Biochemist: How does a binder grip a site made largely of exposed methionines and valines, a proline and a phenylalanine, with backbone groups and a few polar side chains among them? The target is the biotin carboxyl carrier protein of acetyl-CoA carboxylase from a PVC group bacterium.

Target sequence: MKKNDLSVFEIEKDGFRLKLQKGPSAQAAPAAPPAMVGPSKAATTTPETAPAAPRAIETIPLKEIVSPMVGTFYRSGSPDGPPFVDVGATVTEDTVVCIIEAMKVMNEIKAETGGVIAEVVAENGKPVQFGQVLFRVR

Starting minibinder, 91 residues: SFYRLLKIMIRFMINIVDHVMRELREHGDHEMVREFVDNAKMHVNLPKKRAPDNEFVKQFERAVKKLEAAGEGDVLRALKEMKRLFRKFAQ

In silico complex, binder last:
Amino acid sequence: MKKNDLSVFEIEKDGFRLKLQKGPSAQAAPAAPPAMVGPSKAATTTPETAPAAPRAIETIPLKEIVSPMVGTFYRSGSPDGPPFVDVGATVTEDTVVCIIEAMKVMNEIKAETGGVIAEVVAENGKPVQFGQVLFRVR
Amino acid sequence: SFYRLLKIMIRFMINIVDHVMRELREHGDHEMVREFVDNAKMHVNLPKKRAPDNEFVKQFERAVKKLEAAGEGDVLRALKEMKRLFRKFAQ
């Protein structure tokens, strides 16, 4: 009896493989009107109405701070303390932005890039994986 | 880059291994060793998908399997071997 939970997860969820399509347009997915365009402008019904896509305003590429390890994400060094950074904070490569706790070892994670925090993507107190986006930086 | 992220991971894993070895020596905490095996498997899996032929990833996976199979009298030695692997690739 094997606990296939082990790896199965990643493979089966690959719908991603195509996601290439992910999120963005699902039925979404095919909605991307790459070719169809031909017809005309778009009709009004284009999905551009999805205001949840802030992409329209960001011509500046956002950098990502990702987790270098598996563990639990914390925004502050103590339960009662202020977060290390929040949206609008300026960071440099050596700025500590969060802690990833694993096996009772608290690991301070540095930004590794400079800029201004645009988004806090990970949730305080929740697990994160290797390579998971924690913050976006403008 | 992916390889820079791996080196950062390795440095943090050294700290975790040191903690696990200390708890094993001082408190006989073999359950923490089992937790570490599960944690290390997770740290192997995603890099392995991205770079299955990477030499560190291959050696790390072997080291995790050896630690998992170790009897209680061999666990500390397997942890020391894993720490040596990490130190080798942290540079």

Structural biologist: It has to cover greasy surface without stranding polar groups that would otherwise bond to water. All the structures and binding outcomes here are computed predictions, not measurements.

Biochemist: Where does F12V/E35Y fall: stronger binder, weaker binder or no change?

Structural biologist: Predicted weaker. In the binder's first helix, Phe12 rests against the target's Pro68, Met69, Asn107 and Ile109, whereas valine reaches only Met69 and Asn107. In helix 2, Tyr35 settles on target Met103, which Glu35 only grazes, and binder Arg11 gains a salt bridge to target Glu112. Lost packing may outweigh these gains, but neither change is isolated. The starting sequence remains the working design.

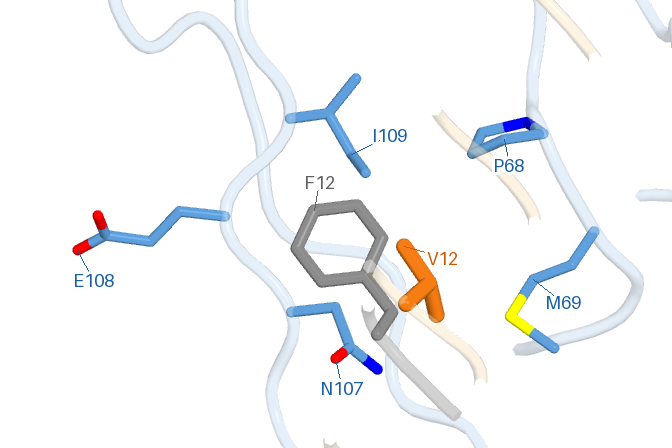
F12V, with the old side chain gray, the new one orange, and target Pro68, Met69, Asn107, Glu108 and Ile109 blue. Only one of the repeated predictions is pictured each time, with dashes for its possible hydrogen bonds; the text goes by what most predictions agree on, which may be fewer bonds.

Biochemist: Gain, loss or no change from E35L?

Structural biologist: Essentially no change in predicted binding. Leucine lies against target Met103 more fully than glutamate does, but the extra nonpolar contact seems to add little, so Glu35 stays.

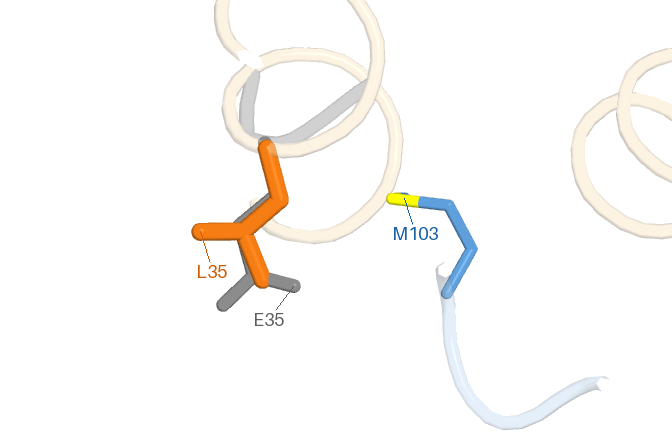
E35L beside target Met103.

Biochemist: Does M9T weaken or strengthen the association?

Structural biologist: Neither, by prediction. Threonine in helix 1 keeps methionine's contacts with target Pro68 and Phe130 and adds a hydrogen bond to the Pro68 backbone. That bond may just offset the smaller greasy surface. Met9 is retained.

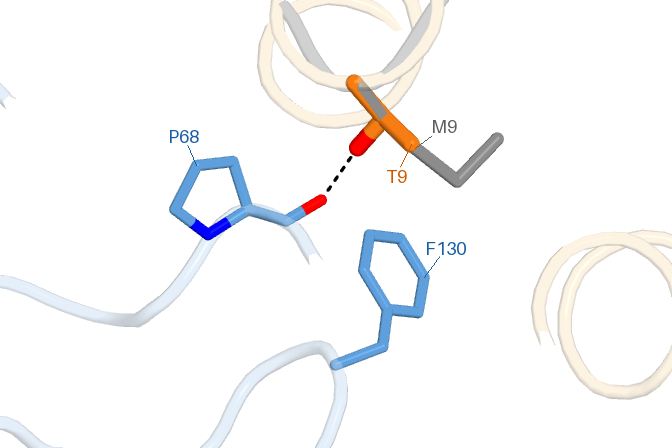
M9T with target Pro68 and Phe130.

Biochemist: How does R4N/M9R alter the interaction?

Structural biologist: The modelled interaction is greatly diminished. In helix 1, Asn4 gives up arginine's salt bridge to target Glu112, while Arg9 bonds to the target's Pro68 backbone and still touches Phe130. The binder shifts: its Asn15 gains a hydrogen bond to target Asn107, but its His43 and Pro47 lose their packing against Val70 and Phe130, respectively. A charge may suit this greasy patch poorly, though either change could be responsible. Both are dropped.

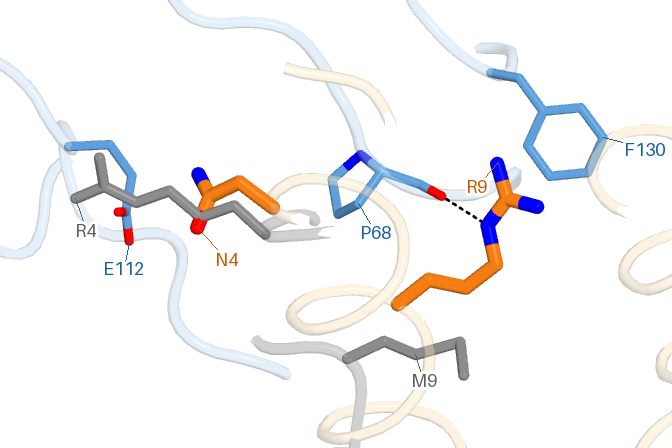
R4N/M9R with target Pro68, Glu112 and Phe130.

Biochemist: True or false: F12R/H19F costs some binding.

Structural biologist: True, binding is predicted to fall. Arg12 keeps target Met69 and Asn107 and bonds to the Glu108 backbone, but lets go of Pro68 and Ile109. Further along helix 1, Phe19 adds target Lys104 to histidine's contact with Val105. The cost cannot be assigned to either change, and neither is kept.

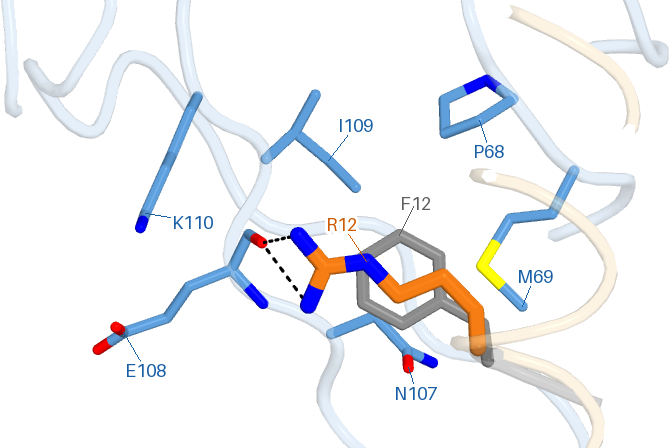
F12R with target Pro68, Met69 and Asn107 through Lys110.

Biochemist: Which bin for F12P: stronger, weaker or unchanged?

Structural biologist: Stronger in the prediction, and this mutant becomes the working design. Proline touches target Met69 and Asn107, giving up Pro68 and Ile109, and binder Asn15 gains a hydrogen bond to Asn107. Valine touches the same residues, so lost packing alone cannot explain that earlier mutant. Proline usually strains a helix; here it may adjust helix 1 so that Asn15 meets its partner, though that is an inference.

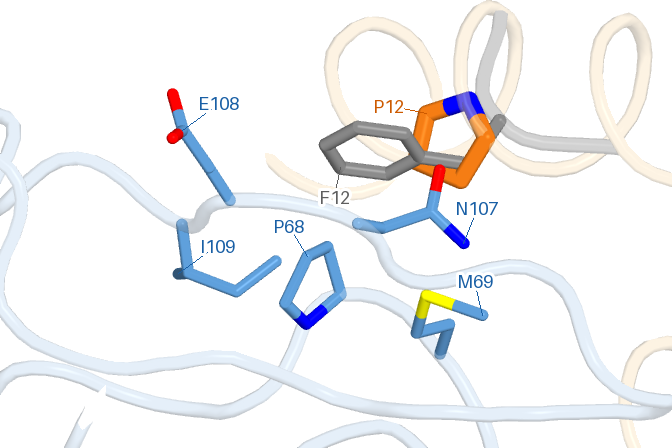
F12P with target Pro68, Met69, Asn107, Glu108 and Ile109.

Biochemist: Is I8M/H43D a gain, a loss or neither?

Structural biologist: A large predicted loss. In helix 1, Met8 keeps isoleucine's contact with target Glu112 but loses Pro68, and the binder's Asn15 hydrogen bond disappears. In helix 2, Asp43 preserves histidine's contacts with target Met69 and Val70, including the bond to the Val70 backbone. Burying a carboxylate there may be costly, but Met8 could also contribute. The working design stands.

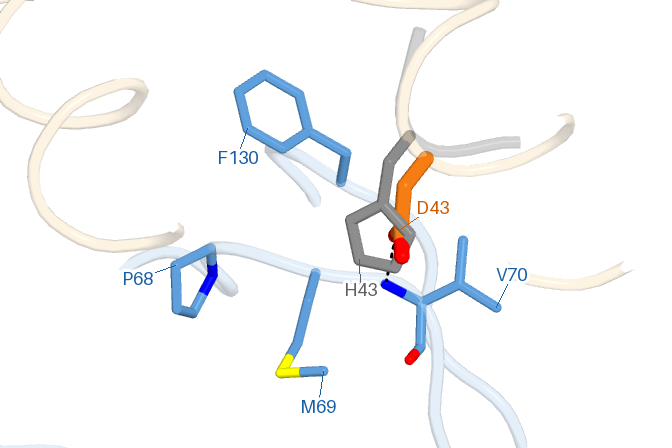
H43D with target Pro68, Met69, Val70 and Phe130.

Biochemist: Does I8R/N39L loosen or tighten the association?

Structural biologist: It is predicted to tighten it, and both changes join F12P in the working design. Arg8 still lies along target Pro68 and Glu112 and adds a hydrogen bond to the Val66 backbone. In helix 2, Asn39 only brushes target Val70, Ala102 and Met103, whereas leucine nestles against Val70 and Met103. A long hydrogen bond donor and a greasy side chain each plausibly suit their surroundings, but the credit cannot be divided.

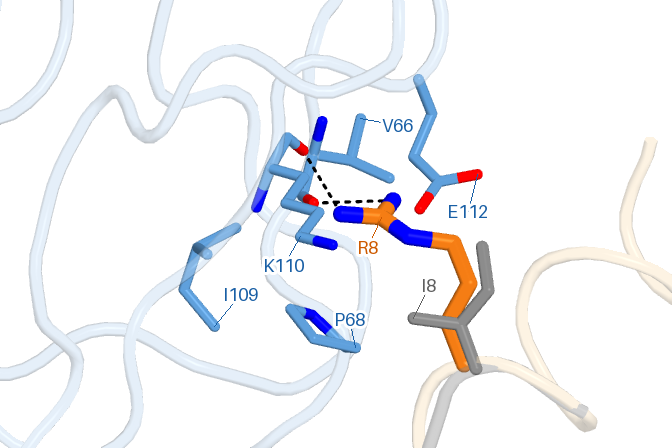
I8R with target Val66, Pro68, Ile109, Lys110 and Glu112.

Biochemist: What does A78R do to the interaction?

Structural biologist: It leaves the computed interaction about the same. Position 78 is in binder helix 4, where neither side chain makes lasting contact with the target. Alanine stays.

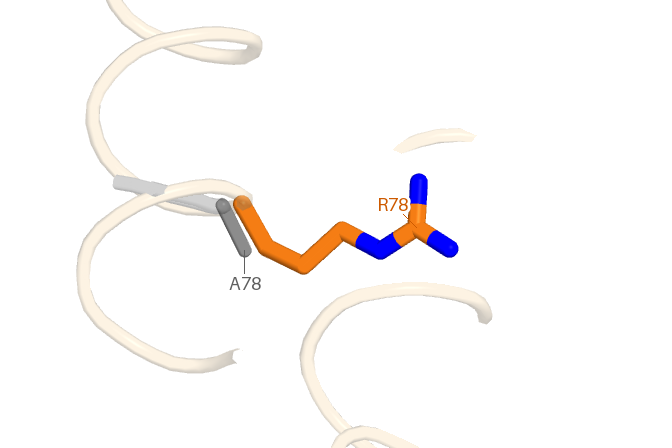
A78R, with no target residue near enough to draw.

Biochemist: True or false: binding holds up with H43L.

Structural biologist: False; predicted binding drops sharply. Leucine keeps target Met69 and Val70 and adds Phe130, and binder Arg8 gains a salt bridge to target Glu112. But leucine's side chain cannot hydrogen bond to the Val70 backbone, which probably leaves that group covered without a partner. Since the aspartate mutant keeps the bond and still fares badly, histidine may work by bonding without burying a full charge. His43 stays.

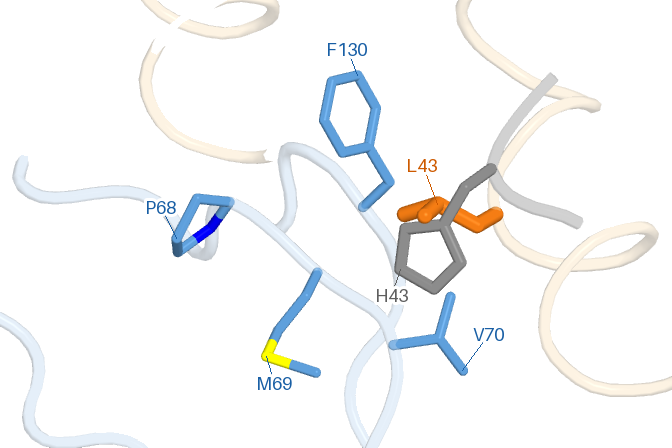
H43L with target Pro68, Met69, Val70 and Phe130.

Biochemist: Is the F89H mutant stronger, weaker or the same?

Structural biologist: About the same, as modelled. Neither residue at this helix 4 position steadily touches the target. The salt bridge from binder Arg8 to target Glu112 appears again without evident benefit, and the change is set aside.

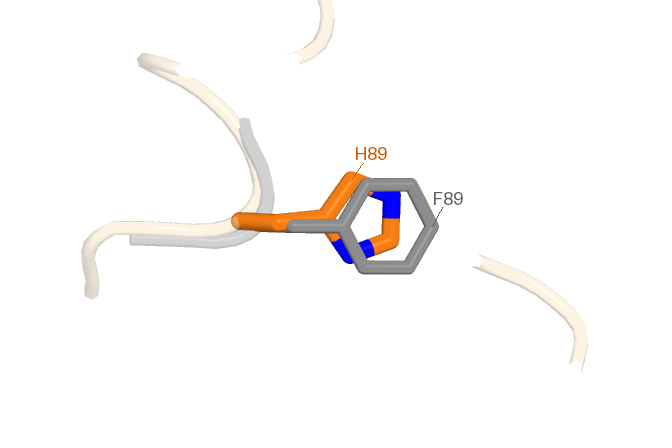
F89H, with the old binder laid onto the new pose and no target residue close enough to draw.

Biochemist: Gain, loss or no change from M32A/R87L?

Structural biologist: No real change is predicted. Met32 in helix 2 leans on target Met103, which alanine hardly reaches, while binder His19 gains a bond to the Met103 backbone. Position 87 in helix 4 has no lasting contact either way. The Met32 contact may be dispensable, or the new bond may compensate. Neither change carries forward.

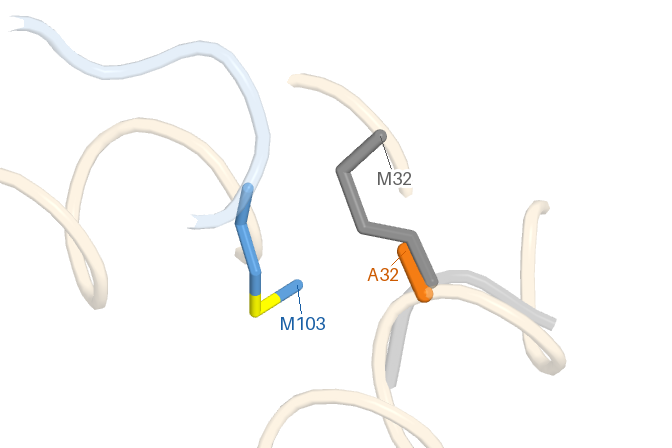
M32A beside target Met103.

Biochemist: Does I16V/K83E strengthen or weaken binding?

Structural biologist: It is expected to do neither. Valine in helix 1 is a carbon smaller than isoleucine yet still meets target Met103 and Val105. Position 83 in helix 4 stays out of the interface, and binder His43 picks up target Phe130. The working design is unchanged.

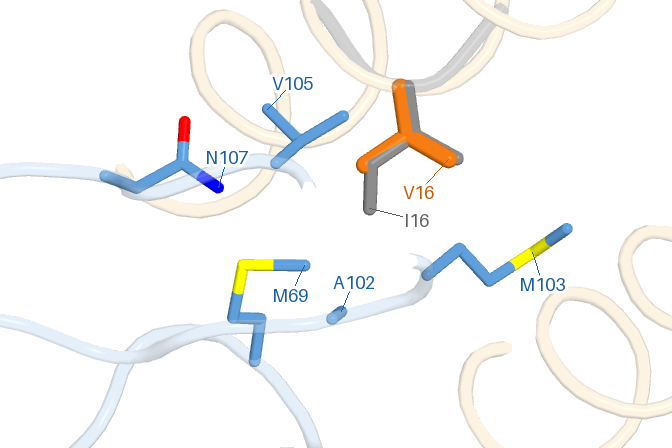
I16V, with the old binder laid onto the new pose, beside target Met69, Ala102, Met103, Val105 and Asn107.

Biochemist: How does R4W affect the interaction?

Structural biologist: The predicted interaction is essentially unaltered. In the working design, Arg4 only skims target Glu112, so there is no longer a salt bridge to lose. Tryptophan rests against Glu112, but binder Leu5 loses target Val66, perhaps an even trade. Arg4 remains.

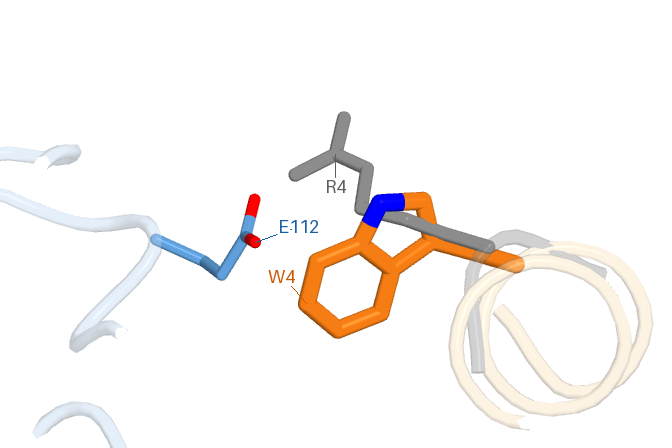
R4W beside target Glu112.

Biochemist: True or false: E35R/L39M gives up some binding.

Structural biologist: True, according to the prediction. Glu35 now lies against target Met103, and arginine largely loses that contact. Met39 keeps target Met103 but exchanges Val70 for Ala102. Elsewhere, binder His43 gains target Phe130 and binder Leu5 loses Val66. Branched leucine may span Val70 and Met103 better, although Arg35 could share the blame. Both changes are dropped.

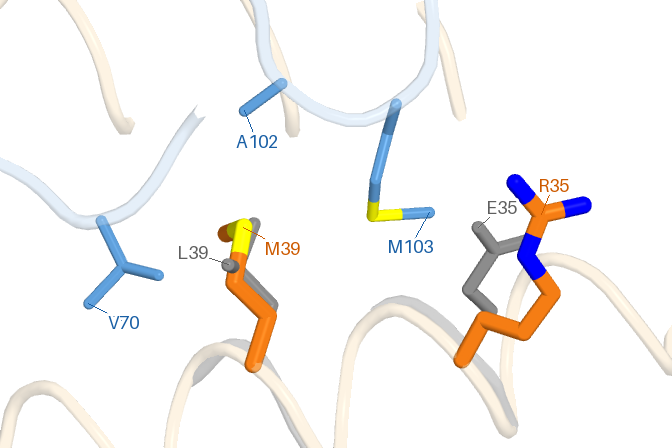
E35R/L39M with target Val70, Ala102 and Met103.

Biochemist: How would you sort M9Y/H43I: stronger, weaker or no change?

Structural biologist: Far weaker by prediction. In the working design, Met9 touches target Phe130, and His43 touches Met69 and bonds to the Val70 backbone. The mutant cannot be placed reliably on the target, so there are no new contacts to interpret. Isoleucine cannot supply that bond, which fits the H43L result, but the bulky tyrosine may also interfere. Neither is kept.

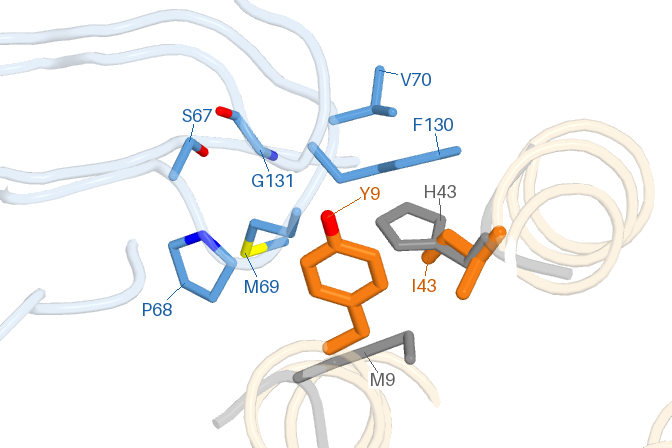
M9Y/H43I with target Ser67, Pro68, Met69, Val70, Phe130 and Gly131.

Biochemist: Which design comes out best overall?

Structural biologist: The one carrying I8R/F12P/N39L. Its predicted binding is far better than that of the start, and its interface is modelled with confidence.

Final sequence: SFYRLLKRMIRPMINIVDHVMRELREHGDHEMVREFVDLAKMHVNLPKKRAPDNEFVKQFERAVKKLEAAGEGDVLRALKEMKRLFRKFAQ

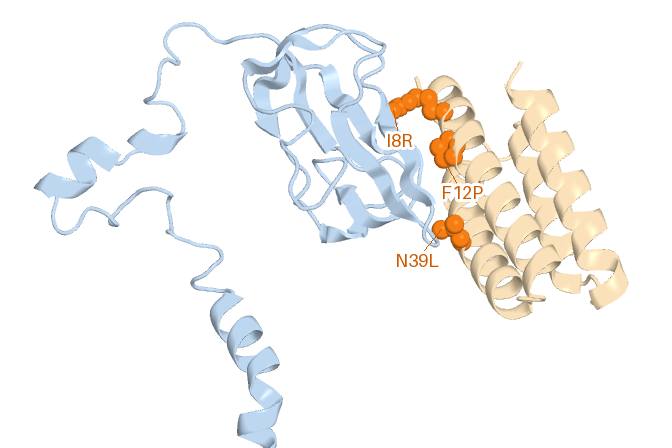
The whole final complex, with the target pale blue, the binder pale orange and the side chains of I8R/F12P/N39L as orange spheres.

Biochemist: So what does this target want from a binder?

Structural biologist: The predictions favor two helices that lay nonpolar side chains across its greasy surface. The binder's Leu5, Met9, Leu46 and Pro47 cover target Phe130; its Ile16, Phe36 and Leu39 gather around Met103; and its Leu39 and Met42 cover Val70.

They also favor well-placed hydrogen bonds within that packing. The clearest case is binder His43, paired with the target's Val70 backbone. Proline is preferred at binder position 12, where it accompanies a bond from Asn15 to target Asn107. A long donor at position 8, reaching the target's Val66 backbone, is favored together with leucine at 39.

The predictions argue against a purely aliphatic residue at binder position 43. Less certainly, because the evidence comes from double mutants, they disfavor aspartate there and arginine at 9 or 12. Smaller side chains are tolerated at 9, 16 and 32, while the changes tried in helix 4, and extra nonpolar contact at 4 or 35, bring no predicted gain.